Student: The target is a bacterial PTS EIIA type-2 domain-containing protein.

Target sequence: MNLFSLLDKVTVLPNFVVGSKKELINALVDSLEEKMESAEQLEEVRKAVFERESIMSTGVGKGLAIPHAKTPAVNENLAAFALLKEPLNFDSIDKEPVRLVFLLVGPETNNSQHIKLLSRISRLMNSGSFREKILDCSSTEEILTAFQDEEEKYFVS

Starting minibinder: YAGMTLRELIRLARRELRSLLRNKPLPGSRRRRLRREFRIYVATGDPAEVVHFLIRLEFVKSQ

Computed backbone of the complex, before any changes:
Amino acid sequence: MNLFSLLDKVTVLPNFVVGSKKELINALVDSLEEKMESAEQLEEVRKAVFERESIMSTGVGKGLAIPHAKTPAVNENLAAFALLKEPLNFDSIDKEPVRLVFLLVGPETNNSQHIKLLSRISRLMNSGSFREKILDCSSTEEILTAFQDEEEKYFVS
Amino acid sequence: YAGMTLRELIRLARRELRSLLRNKPLPGSRRRRLRREFRIYVATGDPAEVVHFLIRLEFVKSQ
């Protein structure tokens, strides 16, 4: 499973404008609506993501945040990505504001798959050249292509 | 990280945290935050959360 397969045109938010962490998390969760079987399922996902974030900020540094949750409300891993137009304070450990936000939501089971996805996010997003490439994108298609191209480096024989 | 047990991940996270705090000049407030985060992530008992902590350490190290 790769990150590109979890993202699509509705879950990637290019040049996105928000004024707060709450607004951002709501927008990312809302982008998953088409993946949900009901509004109740989406609200359970929203609740889980906010509850996890309230324990400790998921701002990992270098302008990246990875809000996340596990919930019985979903039966597969789902992802969303936002490229913020303006940096947003996220209480990151390095105190730098965030422009790159990767939401990962998964079932309470299958930790191995969840961990594999997290490892891929880390590998891609810890690359300074890749972060700069994403920051220069202006459309969903450019962002999706950038993720696909970077991930393919790991599957070329 | 995939394929590692919770115990293995915790051991790795502890080792990486100690190495980071020894080798990287960080403000005291950030050192205290990292130690607190380690305890919180480990207390979840969730391998995926320990991996999230490892990712945070990787990003701190690369600064």
């Amino acid at each position: 499973m790769n990150l590109f397969s979890l993202l699509d045109k509705v879950t990637v938010l290019p040049n996105f404008v928000v004024g707060s962490k709450k607004e951002l998390i709501n927008a990312l969760v809302d982008s998953l609506e088409e993946k949900m079987e009901s509004a109740e399922q989406l609200e359970e996902v929203r609740k889980a993501v906010f509850e996890r974030e309230s324990i400790m900020s998921t701002g990992v540094g270098k302008g990246l945040a990875i809000p996340h949750a596990k919930t019985p409300a979903v039966n597969e891993n789902l992802a969303a990505f936002a490229l913020l137009k303006e940096p947003l304070n996220f209480d990151s450990i390095d105190k730098e504001p965030v422009r790159l936000v990767f939401l990962l939501v998964g079932p309470e089971t299958n930790n191995s798959q969840h961990i594999k996805l997290l490892s891929r996010i880390s590998r891609l997003m810890n690359s300074g050249s890749f972060r700069e490439k994403i920051l220069d994108c202006s459309s969903t298609e450019e962002i999706l292509t950038a993720f696909q191209d970077e991930e393919e480096k790991y599957f070329v024989s | 990280y995939a394929g590692m047990t919770l115990r293995e991940l915790i051991r790795l996270a502890r080792r990486e945290l100690r190495s980071l705090l020894r080798n990287k000049p960080l403000p005291g407030s950030r050192r205290r935050r990292l130690r607190r985060e380690f305890r919180i992530y480990v207390a979840t008992g969730d391998p995926a959360e320990v991996v999230h902590f490892l990712i945070r350490l990787e990003f701190v190290k690369s600064q």

Tutor: Nothing here is measured; every structure and effect on binding is a model's prediction.

Student: Do the binder mutations Y41F and E49L together improve affinity?

Tutor: No, predicted affinity drops. In helix 2, Phe41 still touches target Met56 but loses tyrosine's hydrogen bond to target Arg52. In helix 3, Leu49 gives up a salt bridge to that arginine and a hydrogen bond to target His68. These polar links probably matter, though neither mutation is tested alone.

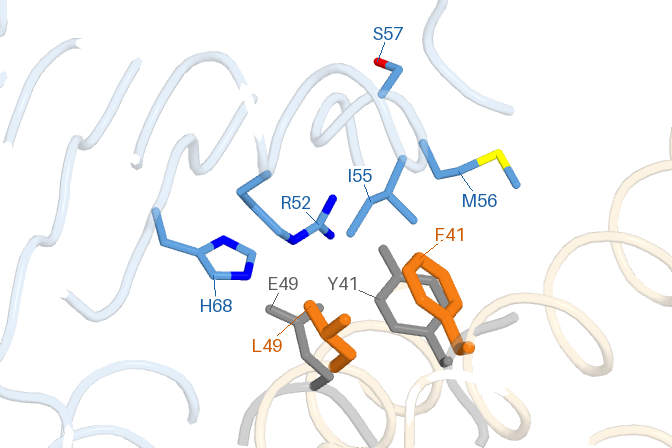
Y41F and E49L near target Arg52, Met56 and His68, with old side chains gray, new ones orange and target residues blue. Each close-up shows one of several predicted models, with close polar atoms joined by dashes; the description keeps to bonds found in a majority of the models.

Student: Will the target be bound less tightly after R30K?

Tutor: No, about equally tightly in the model. Lysine, like arginine, is long and positive, and it rests against target Ile93 from the same spot in helix 2.

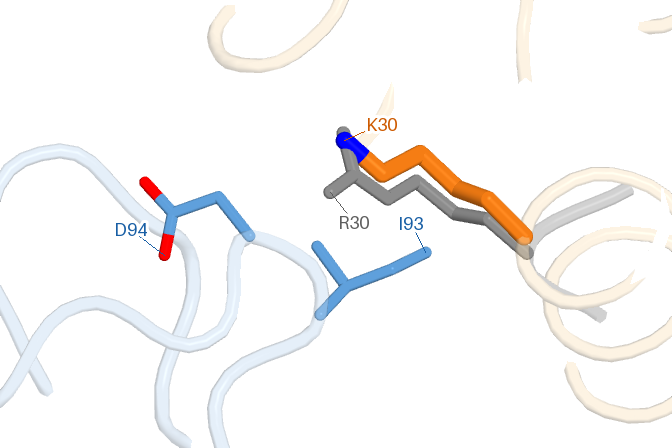
R30K near target Ile93 and Asp94.

Student: How would E58N change engagement with the target?

Tutor: It leaves predicted engagement essentially unchanged. Glu58 in binder helix 3 hydrogen-bonds to target Ser122, whereas asparagine only grazes target Asn126, so that bond seems dispensable. The starting design remains the parent.

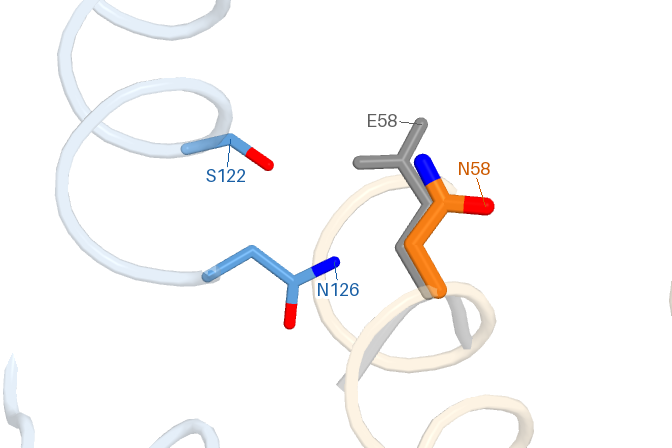
E58N near target Ser122 and Asn126.

Student: True or false: H52F strengthens binding.

Tutor: True, predicted binding improves. This helix 3 histidine hydrogen-bonds to target His68 and touches target Leu118. Phenylalanine gives up both interactions and lies against target Thr58, Val60, Ile66 and His68, suggesting that this partly hydrophobic patch prefers a nonpolar ring. This variant becomes the parent.

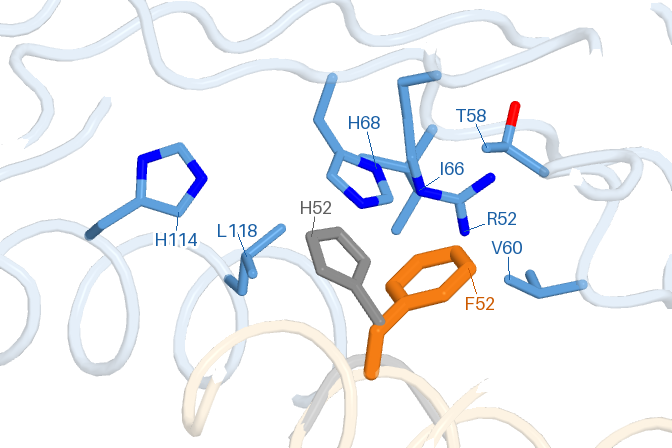
H52F among target Thr58, Val60, Ile66 and His68.

Student: Does L12E make this a weaker binder?

Tutor: Not weaker, just equivalent in the prediction. Neither leucine nor glutamate makes lasting contact with the target from this helix 1 position. The parent stays.

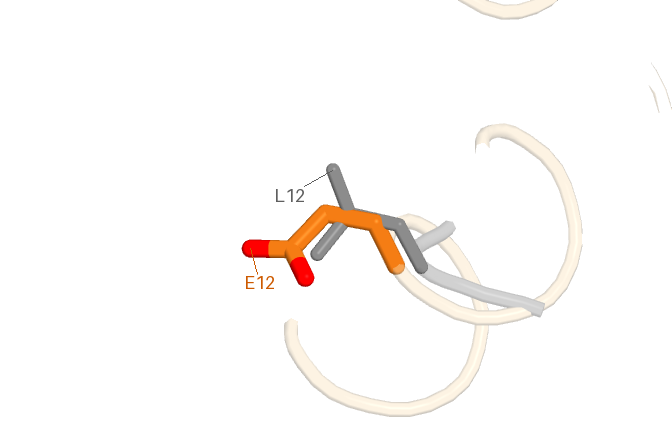
L12E, with no target residue close enough to draw.

Student: Is binding lower or higher after E37K with S62R?

Tutor: Lower, the model predicts. In helix 2, Lys37 keeps touching target Met56 and adds target Ile93 and a salt bridge to target Asp94, but binder Arg33 loses its bonds to target Asp91. In helix 3, Arg62 lacks serine's side-chain hydrogen bonds to target Lys62 and Asn126. Either mutation could be responsible, and neither is kept.

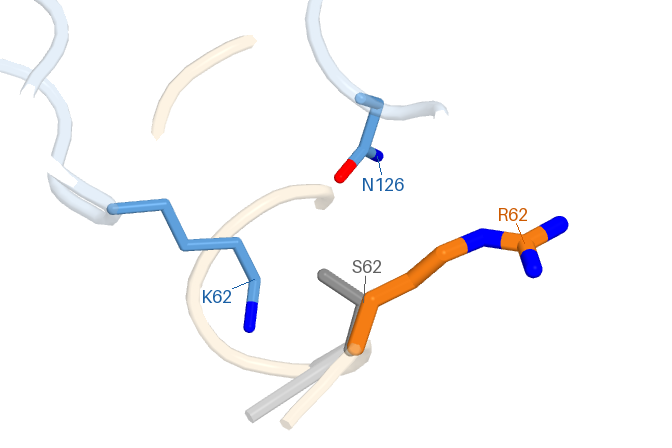
S62R near target Lys62 and Asn126.

Student: Does R33I improve affinity?

Tutor: No, computed affinity is steady. Isoleucine in helix 2 still meets target Ile93, but loses arginine's salt bridge to target Asp91 and hydrogen bonds to that loop's backbone. Those links apparently add little overall, though the parent keeps Arg33.

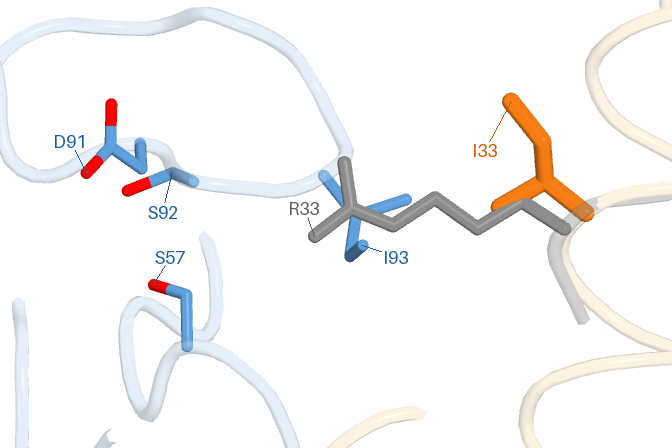
R33I near target Asp91, Ser92 and Ile93.

Student: Will the target be held less tightly after F59K?

Tutor: Yes, less tightly, by prediction. From helix 3, Phe59 spreads across target Val60, Lys62, Leu64, Ser122, Met125 and Asn126. Lysine retains the valine contact and hydrogen-bonds to the serine, which probably cannot replace the ring's broad nonpolar surface. Phe59 stays.

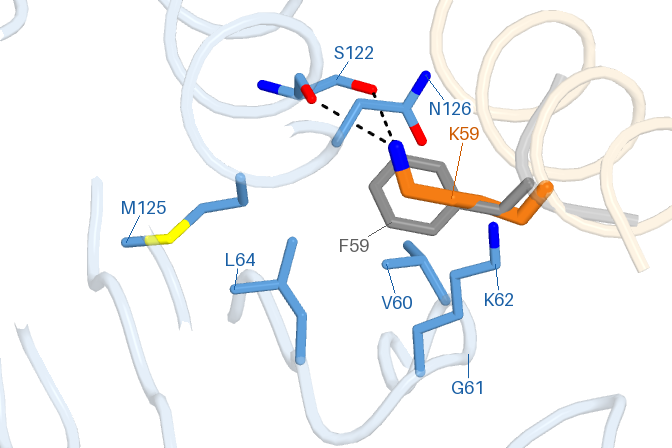
F59K among target Val60, Leu64, Ser122 and Met125.

Student: What does Q63Y do to engagement?

Tutor: It weakens modelled engagement. At the binder's tail, tyrosine hydrogen-bonds to target Asp94 as glutamine does, but loses contact with target Lys62. Hydrogen bonds from binder Glu58 to target Ser122 and from binder Ser62 to target Asn126 also disappear, so the ring may unsettle its neighbors. Gln63 stays.

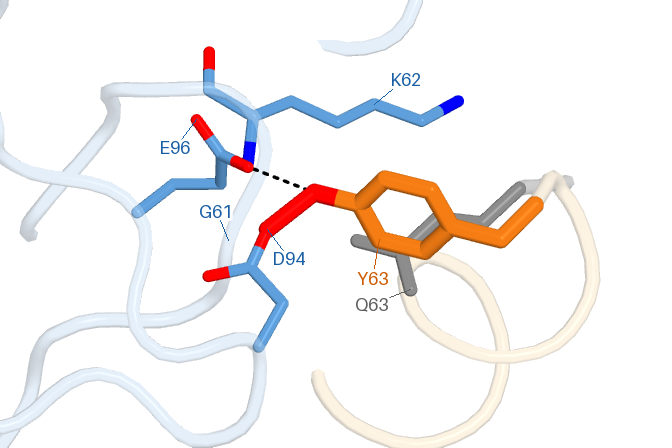
Q63Y near target Lys62 and Asp94.

Student: True or false: R56I strengthens binding.

Tutor: True, binding is predicted to improve. Arg56 in helix 3 hydrogen-bonds to the backbone of target Ser57 and Gly59. Isoleucine drops those bonds, keeps target Val60 and adds target Ile93. A compact hydrophobic side chain plausibly suits those two better than a flexible, charged one. The parent now carries H52F and R56I.

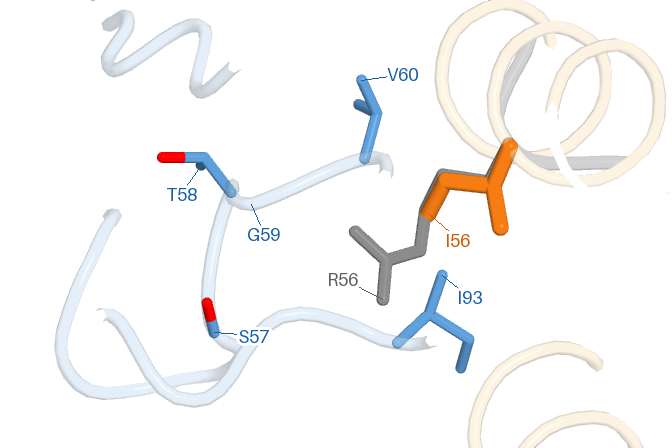
R56I near target Ser57, Gly59, Val60 and Ile93.

Student: Do L9N and R30M together make a weaker binder?

Tutor: Not weaker; stronger, in fact, in the model. Position 9 in helix 1 has no stable target contact before or after. In this parent, Arg30 hydrogen-bonds to the backbone of target Ile93 and touches target Asp94; methionine lies against both. Nonpolar contact may help, but the pair shares the credit, and both are carried forward.

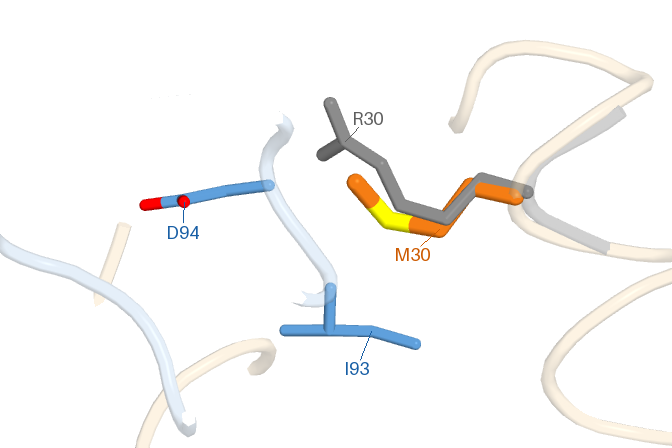
R30M beside target Ile93 and Asp94.

Student: Is binding lower or higher after R33Y?

Tutor: Predicted binding is lower, so Arg33 stays. Tyrosine touches target Met56 and Ile93 but loses the bonds to target Asp91 and Ser92. Isoleucine loses those harmlessly in an earlier parent, so ring bulk is a likelier cause: binder Ile56 and Val60 both lose contact with target Ile93.

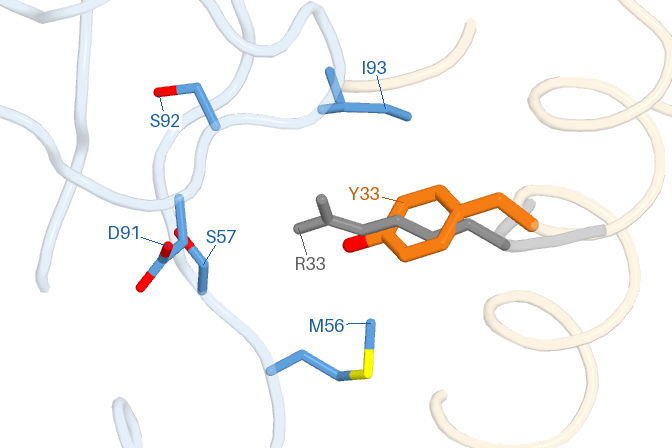
R33Y near target Met56, Asp91 and Ile93.

Student: Does E49D with S62M improve affinity?

Tutor: No, expected affinity drops. The shorter Asp49 keeps the salt bridge to target Arg52 but loses the hydrogen bond to target His68. Met62 touches target Asn126 without serine's side-chain hydrogen bonds. Either loss could matter, and the parent stands.

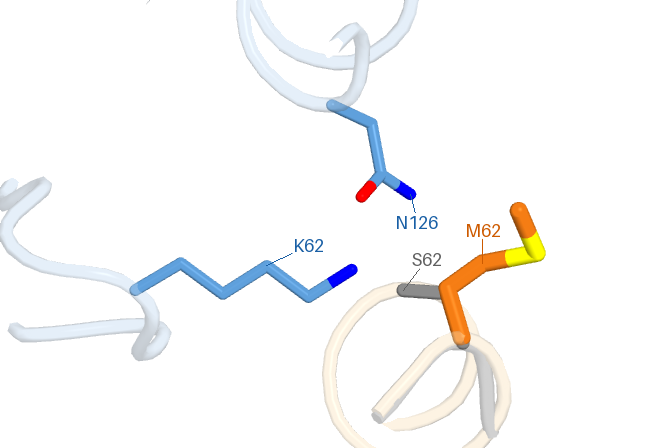
S62M near target Lys62 and Asn126.

Student: Will the target be bound less tightly after D46T?

Tutor: No, about equally tightly, as computed. This binder loop residue loses its salt bridge to target Lys70, and threonine finds no lasting partner. Competition from water may make that bridge worth little. Asp46 stays.

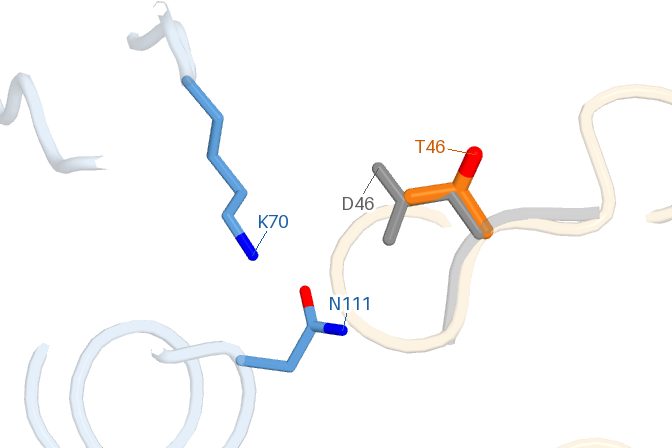
D46T near target Lys70 and Asn111.

Student: How would A48I with I56S change engagement?

Tutor: The pair weakens predicted engagement. In helix 3, Ile48 keeps alanine's contact with target Ile115 and adds target Lys70, Asn111 and His114. Ser56, however, only brushes target Val60 and loses target Ile93. That lost hydrophobic contact may dominate, though Ile48 could also crowd the site. Neither is kept.

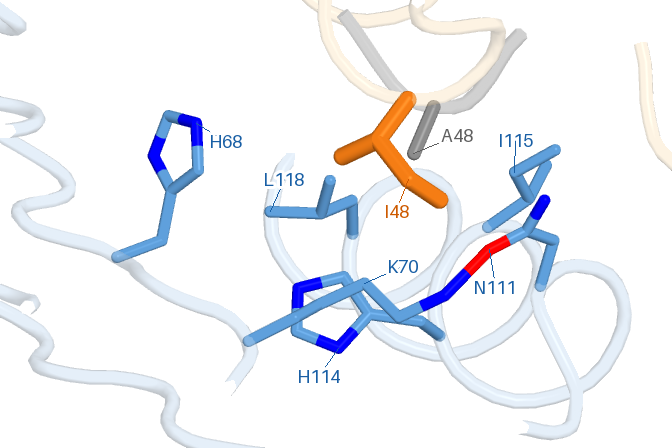
A48I among target Lys70, Asn111, His114 and Ile115.

Student: True or false: F52L strengthens binding.

Tutor: False; predicted binding gets far weaker. Leucine keeps only target Val60, losing target Thr58, Ile66 and His68. Hydrophobicity alone seems insufficient without the ring's reach and flat face. Phe52 stays.

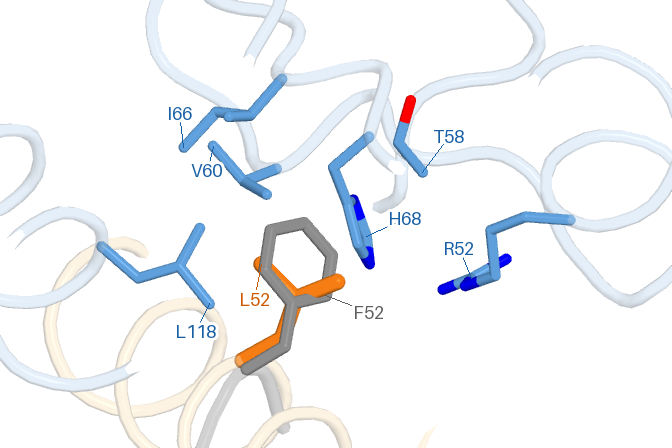
F52L among target Thr58, Val60, Ile66 and His68.

Student: Does L12R make this a weaker binder?

Tutor: Not weaker, just equivalent in the model. Like leucine and glutamate, arginine has no persistent target contact here, which may explain why either charge is tolerated. The parent is unchanged.

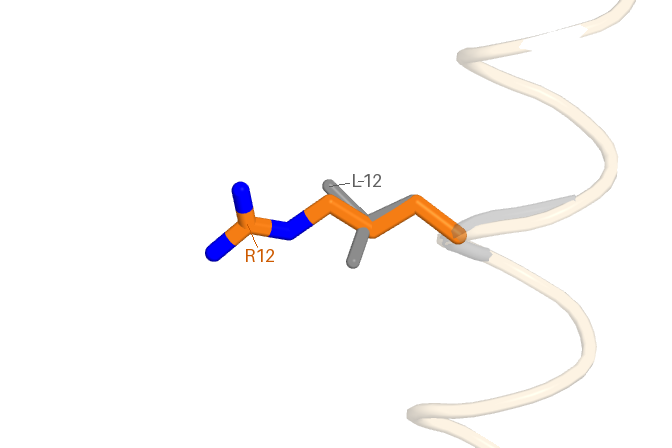
L12R, with no target residue near enough to show.

Student: Which design is best overall?

Tutor: The variant carrying L9N, R30M, H52F and R56I, which is predicted to bind far better than the start, with a confidently modelled interface.

Its sequence: YAGMTLRENIRLARRELRSLLRNKPLPGSMRRRLRREFRIYVATGDPAEVVFFLIILEFVKSQ

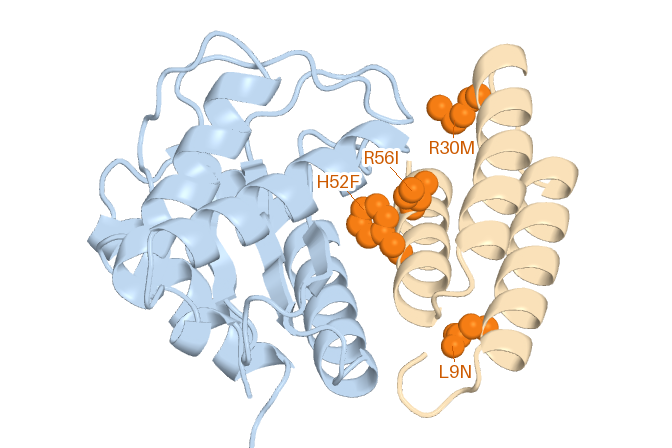
The final complex, with the target pale blue, the binder pale orange and side chains that differ from the start as orange spheres.

Student: What does this target want from a binder?

Tutor: The predictions favor a hydrophobic face on helix 3, gathered around target Val60. That means an aromatic ring at binder position 52 reaching target Ile66 and His68, another at 59 covering target Leu64 and Met125, and isoleucine at 56 reaching target Ile93. Methionine at 30 may add to this, although its gain comes paired with L9N.

Around that face, they favor keeping binder Tyr41 and Glu49 by target Arg52, and binder Ser62 and Gln63 by target Lys62, though only Gln63 is tested alone. Binder positions 12, 46 and 58 tolerate the mutations tried, and 33 accepts isoleucine. The changes to avoid are leucine at 52 above all, lysine at 59, tyrosine at 33 or 63, and probably serine at 56.